Interviewer: The target is a bacterial N-acetyltransferase domain-containing protein, with this sequence: MELTVRFDARDAAFDVRKRVFMDEQGYENEFDQIDDDPRCIHVTLYVDGEVAGCSRVFPEELERAAALDAPKSPACEFDEGIGASETYLLGRVAVLGEYRRRGLASEIVRASDDAARAAGARLVKLHAQECVRDLYAKMGYTQISDVDYEDEGQPHLWMAKRL

The starting minibinder is: GEVTIEYRVPAEEIDRFDTSELKRAAGRAAKAEAGASLAPTNFEITFRDPVQLPDGDYVYRIRVRWRQ

Backbone model:
């Protein structure tokens, strides 16, 4: 199995998100203004040359500046000495159905953390579905909030990882 | 531009090996070849499962491509 990672294939990432979040899961408002910000990094993963999954990472300050109707990242114990431009948010982690259960979500998270670190991040936060908390915990993320229902009425929690 | 490198992992370390090390090594090789000004987001990084050598150690082969 040959894995390829790209950090500049926005249109491929959008295709994955459309197929997973919109077509499969029924979300209507998947894309937002963060997607077009030049500091938003779209990560894509390929198996033997075919797109298999994606994510995005971007500075927390973009969330704070944007008027998004979305949950906001909370303050946490790991914030000390770290500014909003040095905290990145990881989201939109998706794997196409035929590629699931092969450890590819973990490779996407690794690549996302690598991209954030390379861009100067010292802390990454994410709003995880409760059912995938253990995946992020194995990747070094620590829960920083109680479970909430702010995202589409589904149980989520915030997690963070110092890089 | 393009460069291919090999990354050796001792047999006793393979079970806990983090593939982020491959991306860092690829980034260093790309910068050495093309100059330090390349942004990491310009890289396309490709690797396969490692090959086990006769001495039990493992070798990854990594290809990194970038635009001018």
């Amino acid at each position: 199995m040959e894995l390829t990672v790209r950090f500049d294939a926005r249109d491929a990432a959008f295709d994955v998100r459309k197929r997973v979040f919109m077509d499969e899961q029924g979300y209507e408002n998947e894309f937002d203004q963060i997607d077009d910000d030049p500091r938003c990094i779209h990560v894509t993963l390929y198996v033997d040359g075919e797109v298999a999954g994606c994510s995005r990472v971007f500075p927390e300050e973009l969330e704070r500046a944007a008027a998004l109707d979305a949950p906001k990242s909370p303050a946490c114990e790991f914030d000390e000495g770290i500014g909003a431009s040095e905290t990145y948010l990881l989201g939109r982690v998706a794997v196409l159905g035929e590629y699931r259960r092969r450890g590819l979500a973990s490779e996407i998270v690794r690549a996302s953390d690598d991209a954030a670190r390379a861009a100067g991040a010292r802390l990454v936060k994410l709003h995880a579905q409760e059912c995938v908390r253990d995946l992020y915990a194995k990747m070094g993320y620590t829960q920083i909030s109680d479970v909430d229902y702010e995202d589409e009425g589904q149980p989520h929690l915030w997690m963070a990882k110092r890089l | 531009g393009e460069v291919t490198i090999e990354y050796r992992v001792p047999a006793e370390e393979i079970d806990r090996f983090d593939t982020s090390e491959l991306k860092r090594a690829a980034g260093r090789a790309a910068k050495a070849e093309a100059g330090a000004s390349l942004a990491p987001t310009n890289f396309e990084i490709t690797f396969r499962d490692p090959v086990q050598l006769p001495d039990g150690d493992y070798v990854y082969r990594i290809r990194v491509r970038w635009r001018q």

All structures and binding effects here are predictions, and none of these binders has been made or tested.

The first design is K23→F in the binder's second helix, where lysine lies against target A111 and forms a salt bridge with target D114. What happens?

Designer: Predicted binding is much stronger, and this design becomes the parent for the next. F23 still touches target A111 and D114 and also reaches V5 and R110. Binder T19 gains a hydrogen bond to target R110, while binder S20 loses one to target D114. Covering nonpolar surface with the ring probably outweighs the lost polar contacts.

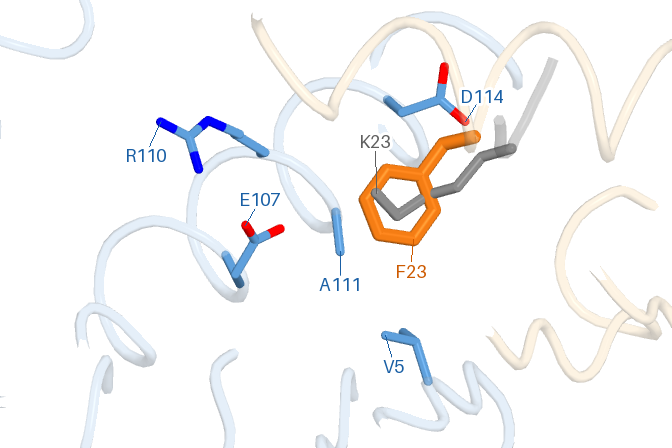
K23→F near target V5, R110, A111 and D114, with the old side chain gray, the new one orange and target residues blue. Each close-up shows one of several predicted models, with close polar atoms joined by dashes; only those that persist from model to model count as bonds in the text.

Interviewer: In the same helix, binder S20 only grazes target R110. What about S20→T?

Designer: Predicted affinity is about the same, so the parent stays. Threonine brushes target R110 and D114, and binder R24 gains a salt bridge to that aspartate. The added methyl seems too peripheral to matter.

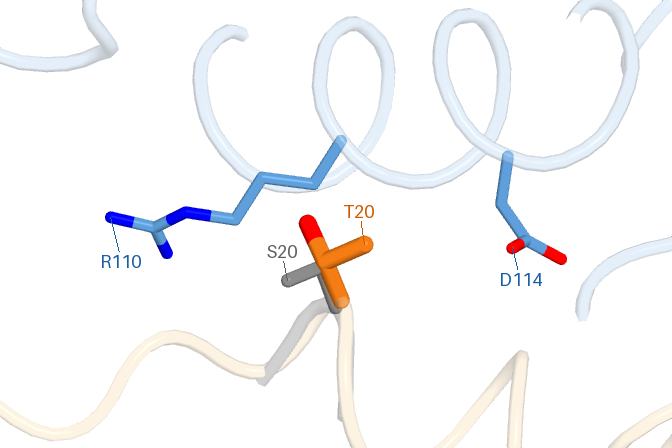
S20→T beside target R110 and D114.

Interviewer: E44, on the binder's second strand, touches target T4 and forms a salt bridge with target R6. What does E44→K do?

Designer: Predicted affinity decreases sharply. Lysine touches the same residues, but the salt bridge is gone, and a positive charge beside arginine is probably repelled.

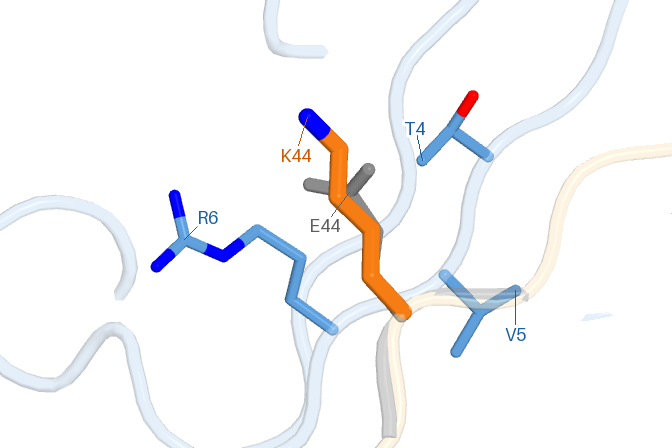
E44→K with target T4, V5 and R6.

Interviewer: Next come D18→W, R24→E and T41→M together. Binder loop residue D18 pairs with target R110, helix residue R24 sits against the like-charged target R117, and loop residue T41 touches target F7 and I41.

Designer: The combination is computed to be strongly unfavorable. W18 rests on target R110 and M139 without the salt bridge, and binder T19 loses its bond to that arginine. E24 pairs with target R117 but approaches the negative D114, while M41 touches target F7 and A115. Lost polar contacts may contribute, though no single substitution can be blamed.

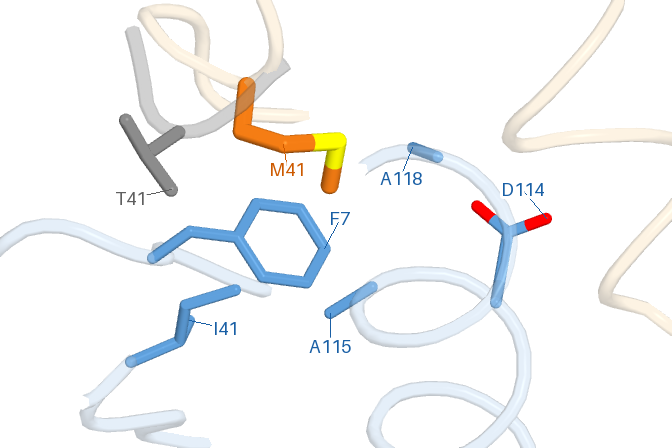
T41→M among target F7, I41, A115 and A118.

Interviewer: And T41→L alone, at that contact with target F7 and I41?

Designer: Predicted binding is essentially unchanged, so threonine stays. Leucine adds target A115 and A118, but binder P40 loses its contact with the latter, and binder T19 its bond to target R110. The gains and losses may cancel.

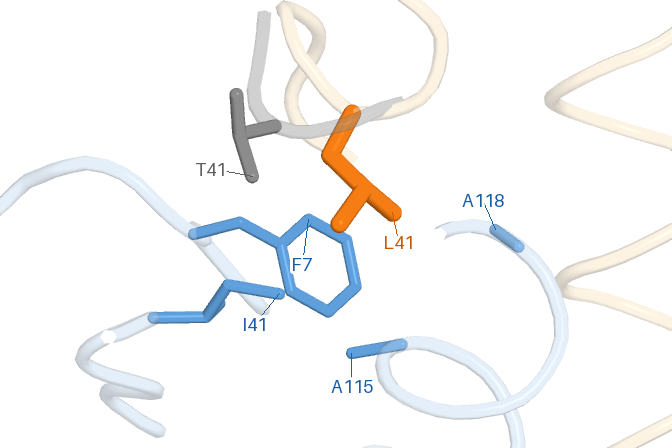
T41→L with target F7, I41, A115 and A118.

Interviewer: What about F23→L, F47→D and D49→L? Binder F23 covers the patch around target A111, F47 meets target L3 through both side chain and backbone, and D49 skims target M1.

Designer: Predicted affinity is far lower. No reliable bound arrangement emerges, so the new contacts are unknown. Removing both aromatic rings and putting a charge beside target L3 could plausibly undermine the nonpolar packing.

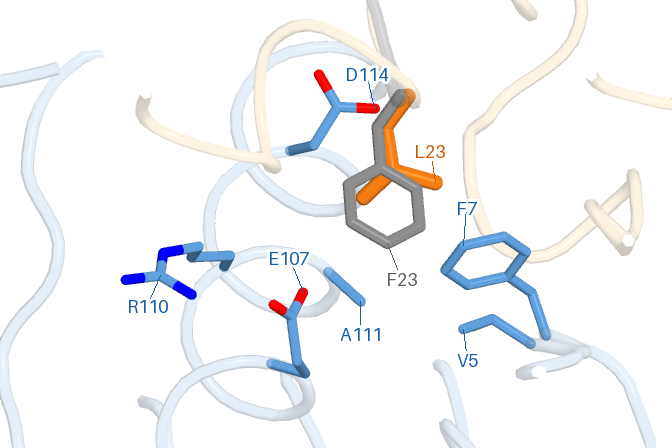
F23→L, overlaid on the parent's pose, with target V5, R110, A111 and D114.

Interviewer: Another design combines R24→H, P40→M and E44→F. In the parent, these positions touch target R117, A118, and T4 and R6, respectively.

Designer: Predicted binding is much weaker, and the binder cannot be placed with confidence. Losing the glutamate opposite target R6 would fit the result for E44→K, but the other substitutions may also matter.

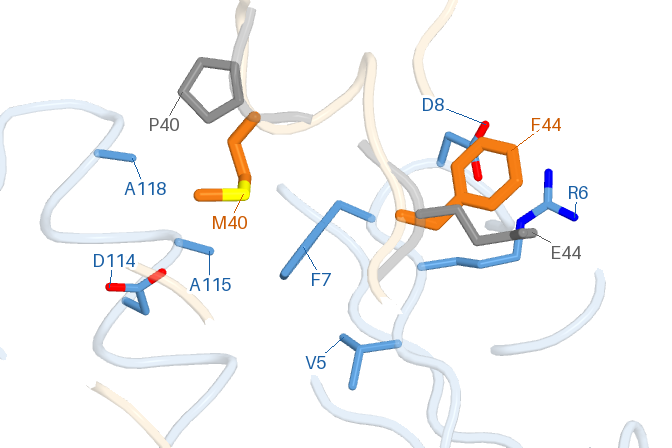
E44→F and P40→M near target R6, F7, A115 and A118.

Interviewer: Binder I45 makes a backbone hydrogen bond with target V5. How does I45→A fare?

Designer: Predicted affinity decreases. The backbone bond survives, but contacts shift elsewhere: binder T41 trades target I41 for A115, for example, and binder T19 loses its bond to target R110. Isoleucine favors strands more than alanine does, so it may hold this segment in shape.

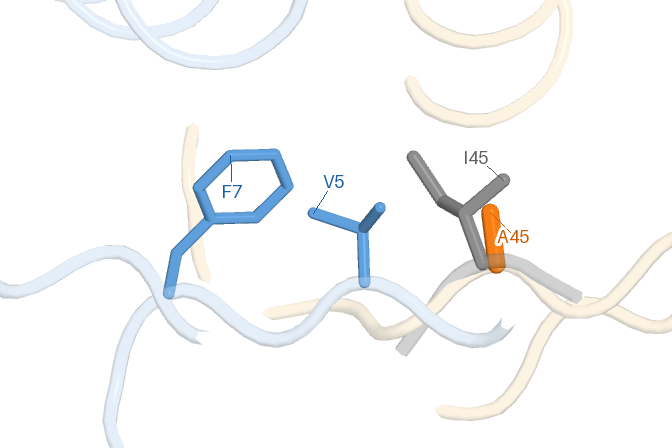
I45→A beside target V5 and F7.

Interviewer: On the same strand, binder F43 makes only glancing contact with target V5, R6 and F7. What comes of F43→I?

Designer: The substitution is computed to be favorable, and it joins F23 in the parent. I43 settles against target F7. A smaller, branched side chain may fit this strand position more easily than the ring.

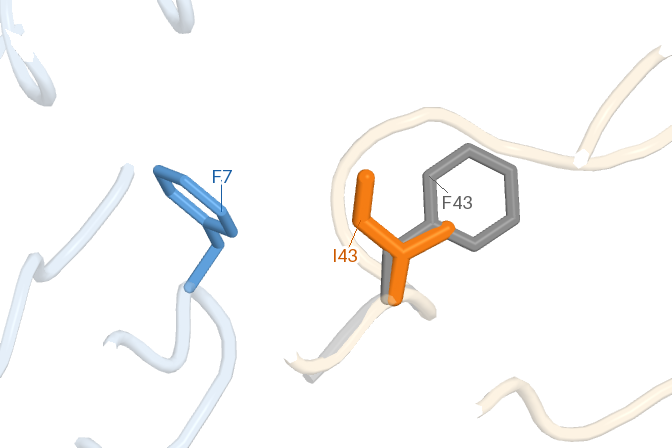
F43→I next to target F7.

Interviewer: What if T41→S shortens the binder side chain that touches target F7 and I41?

Designer: Predicted affinity holds about level, and the parent is kept. Serine only brushes target F7 and D8, and binder I43 and I45 both come away from that ring. Binder P40 gains target I41, A115 and A119, which may compensate.

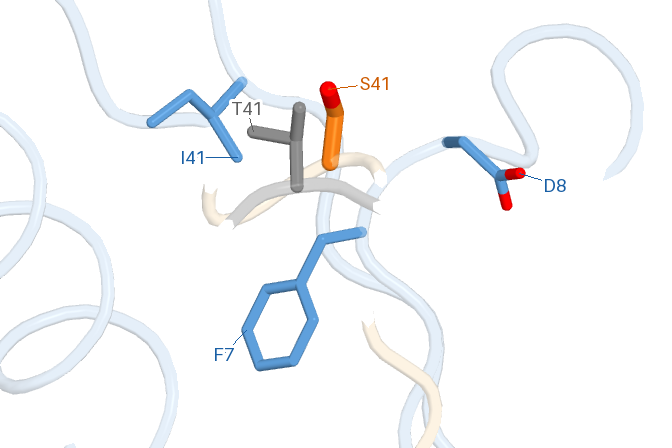
T41→S with target F7, D8 and I41.

Interviewer: Back to binder E44, which touches target T4 and pairs with target R6. What about E44→H?

Designer: Predicted binding is weaker. Histidine still lies against target R6, but loses the salt bridge and the contact with target T4. As with lysine, the missing negative charge is a likely cause.

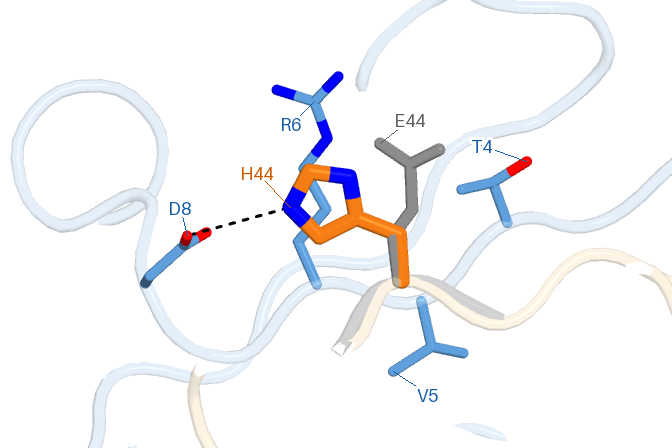
E44→H near target T4, R6 and D8.

Interviewer: Now take F23→Y, R24→A and T41→S. The old side chains sit by target A111, R117 and F7, respectively.

Designer: There is little change in predicted affinity, so none is carried forward. Y23 keeps the ring's contacts and adds a hydrogen bond to target E107, while A24 removes the like charge near target R117. S41 makes scant contact, binder I43 leaves target F7, and binder P40 gains target I41 and A119. These effects may be small or may offset each other.

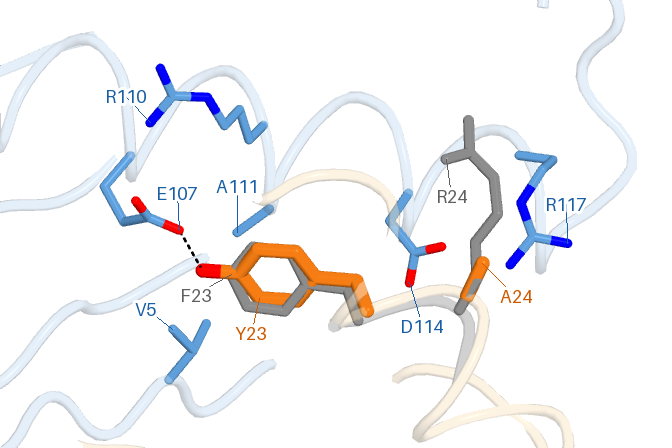
F23→Y and R24→A with target V5, E107, D114 and R117.

Interviewer: And R24→N, E44→G and F47→I? These replace the binder's neighbor of target R117, its partner for target R6 and its ring on target L3.

Designer: That set is computed to be highly unfavorable, with no dependable complex to inspect. Glycine removes the charge and may loosen the strand, and isoleucine may not replace the ring, but their effects cannot be separated.

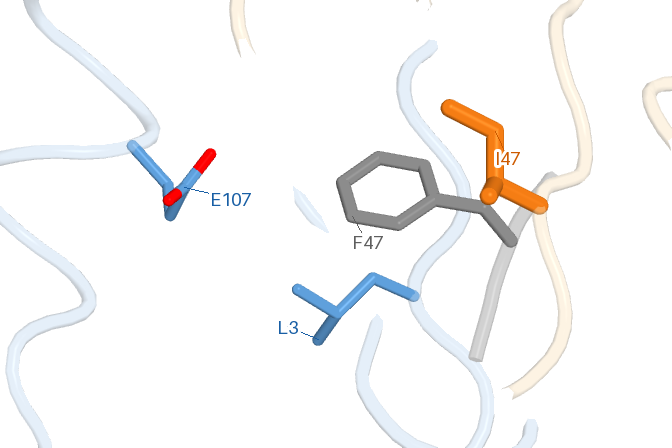
F47→I near target L3 and E107.

Interviewer: R63, on the binder's fourth strand, just reaches target E2. What does R63→Y do?

Designer: Predicted binding stays much the same, as does the parent. Tyrosine has no lasting contact with the target, suggesting a marginal position. Elsewhere, binder D49 gains a hydrogen bond to the backbone of target M1, and binder I43 loses target F7.

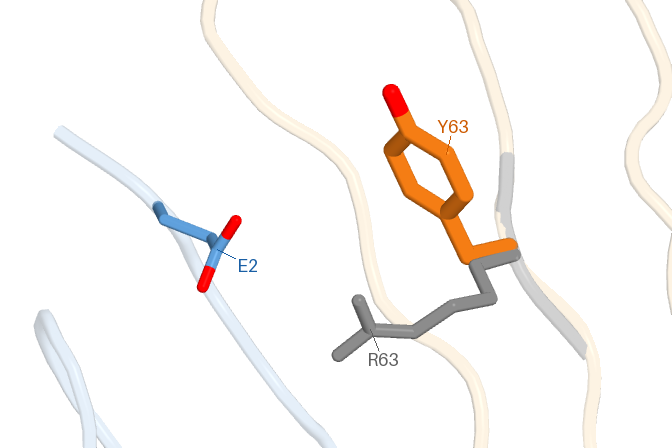
R63→Y with target E2.

Interviewer: Consider D18→Q, G27→R and R48→W. Binder D18 and R48 form salt bridges with target R110 and E2, respectively, while G27 in the second helix has no consistent contact.

Designer: Predicted affinity is higher, and all three enter the parent. Q18 hydrogen-bonds to target R110, and W48 lies against target E2 and hydrogen-bonds to it. R27 reaches target A118 and forms a salt bridge with target D114. Binder D49 also pairs its backbone with target M1. The added helix contact and longer strand pairing may explain the gain, but no one substitution can take the credit.

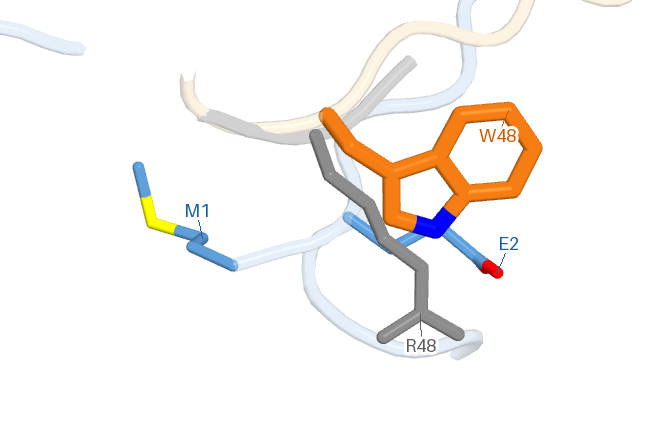
R48→W beside target M1 and E2.

Interviewer: What follows from P40→T, T46→D and D49→I? Binder P40 touches target A118 and A119, T46 touches target E2 and hydrogen-bonds to target T4, and D49 bonds to target M1.

Designer: Predicted affinity decreases greatly, and the binder's placement is too uncertain to read contacts from. D46 might repel target E2, and the side chain of I49 cannot hydrogen-bond. Losing proline could also alter the loop.

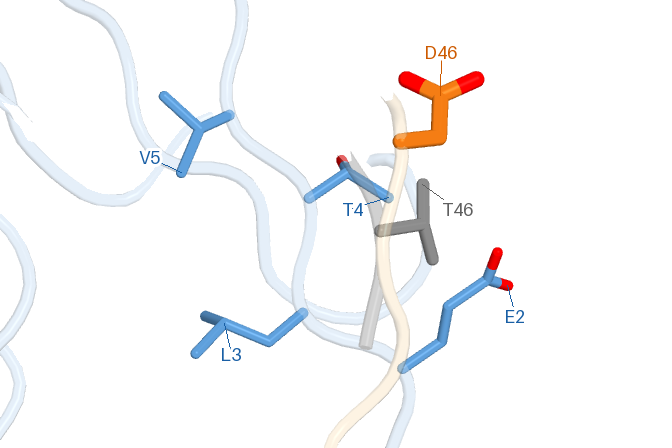
T46→D with target E2, L3, T4 and V5.

Interviewer: How does F23→Y do alone, where the ring meets target V5, R110, A111 and D114?

Designer: Predicted binding is comparable, so phenylalanine stays. Tyrosine keeps those contacts and again bonds to target E107, but binder Q18 loses its bond to target R110. The hydroxyl appears to bring no net benefit.

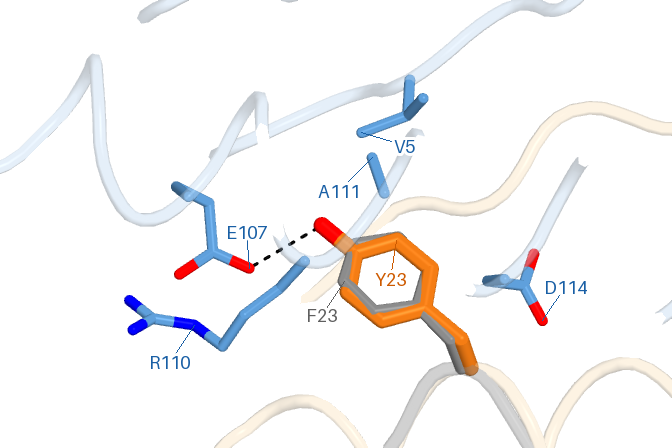
F23→Y among target V5, E107, R110, A111 and D114.

Interviewer: Which design ranks best overall?

Designer: The one carrying D18→Q, K23→F, G27→R, F43→I and R48→W, whose predicted binding is much stronger than the starting design's: GEVTIEYRVPAEEIDRFQTSELFRAARRAAKAEAGASLAPTNIEITFWDPVQLPDGDYVYRIRVRWRQ

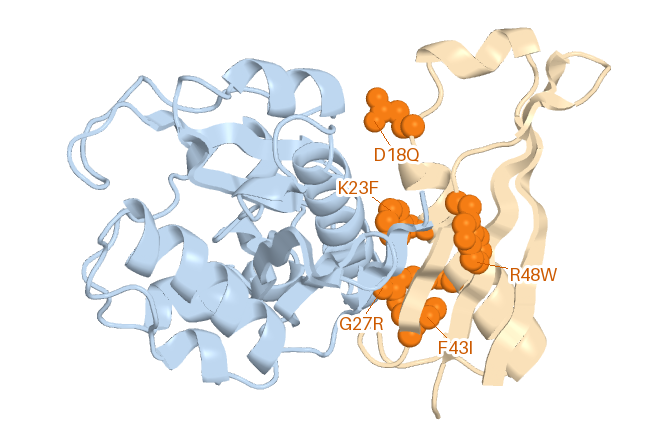
The final complex, with the target pale blue, the binder pale orange and side chains that differ from the start as orange spheres.

Interviewer: What does this target want from a binder?

Designer: The predictions favor a strand that pairs with target M1, L3 and V5 through binder positions 49, 47 and 45, plus a helix that sets an aromatic ring, phenylalanine or tyrosine, at position 23. Along the binder strand, they prefer isoleucine at 43 and 45, near target F7. They also prefer glutamate at 44, opposite target R6, although that salt bridge is not evident in the final complex. Binder Q18, R27 and W48 are favored as a group, while positions 20, 41 and 63 tolerate the single substitutions tried.

The predictions argue against lysine at binder position 23, lysine or histidine at 44, and alanine at 45. Keeping binder P40, T46, F47 and D49 also looks prudent, though that evidence comes only from combined substitutions.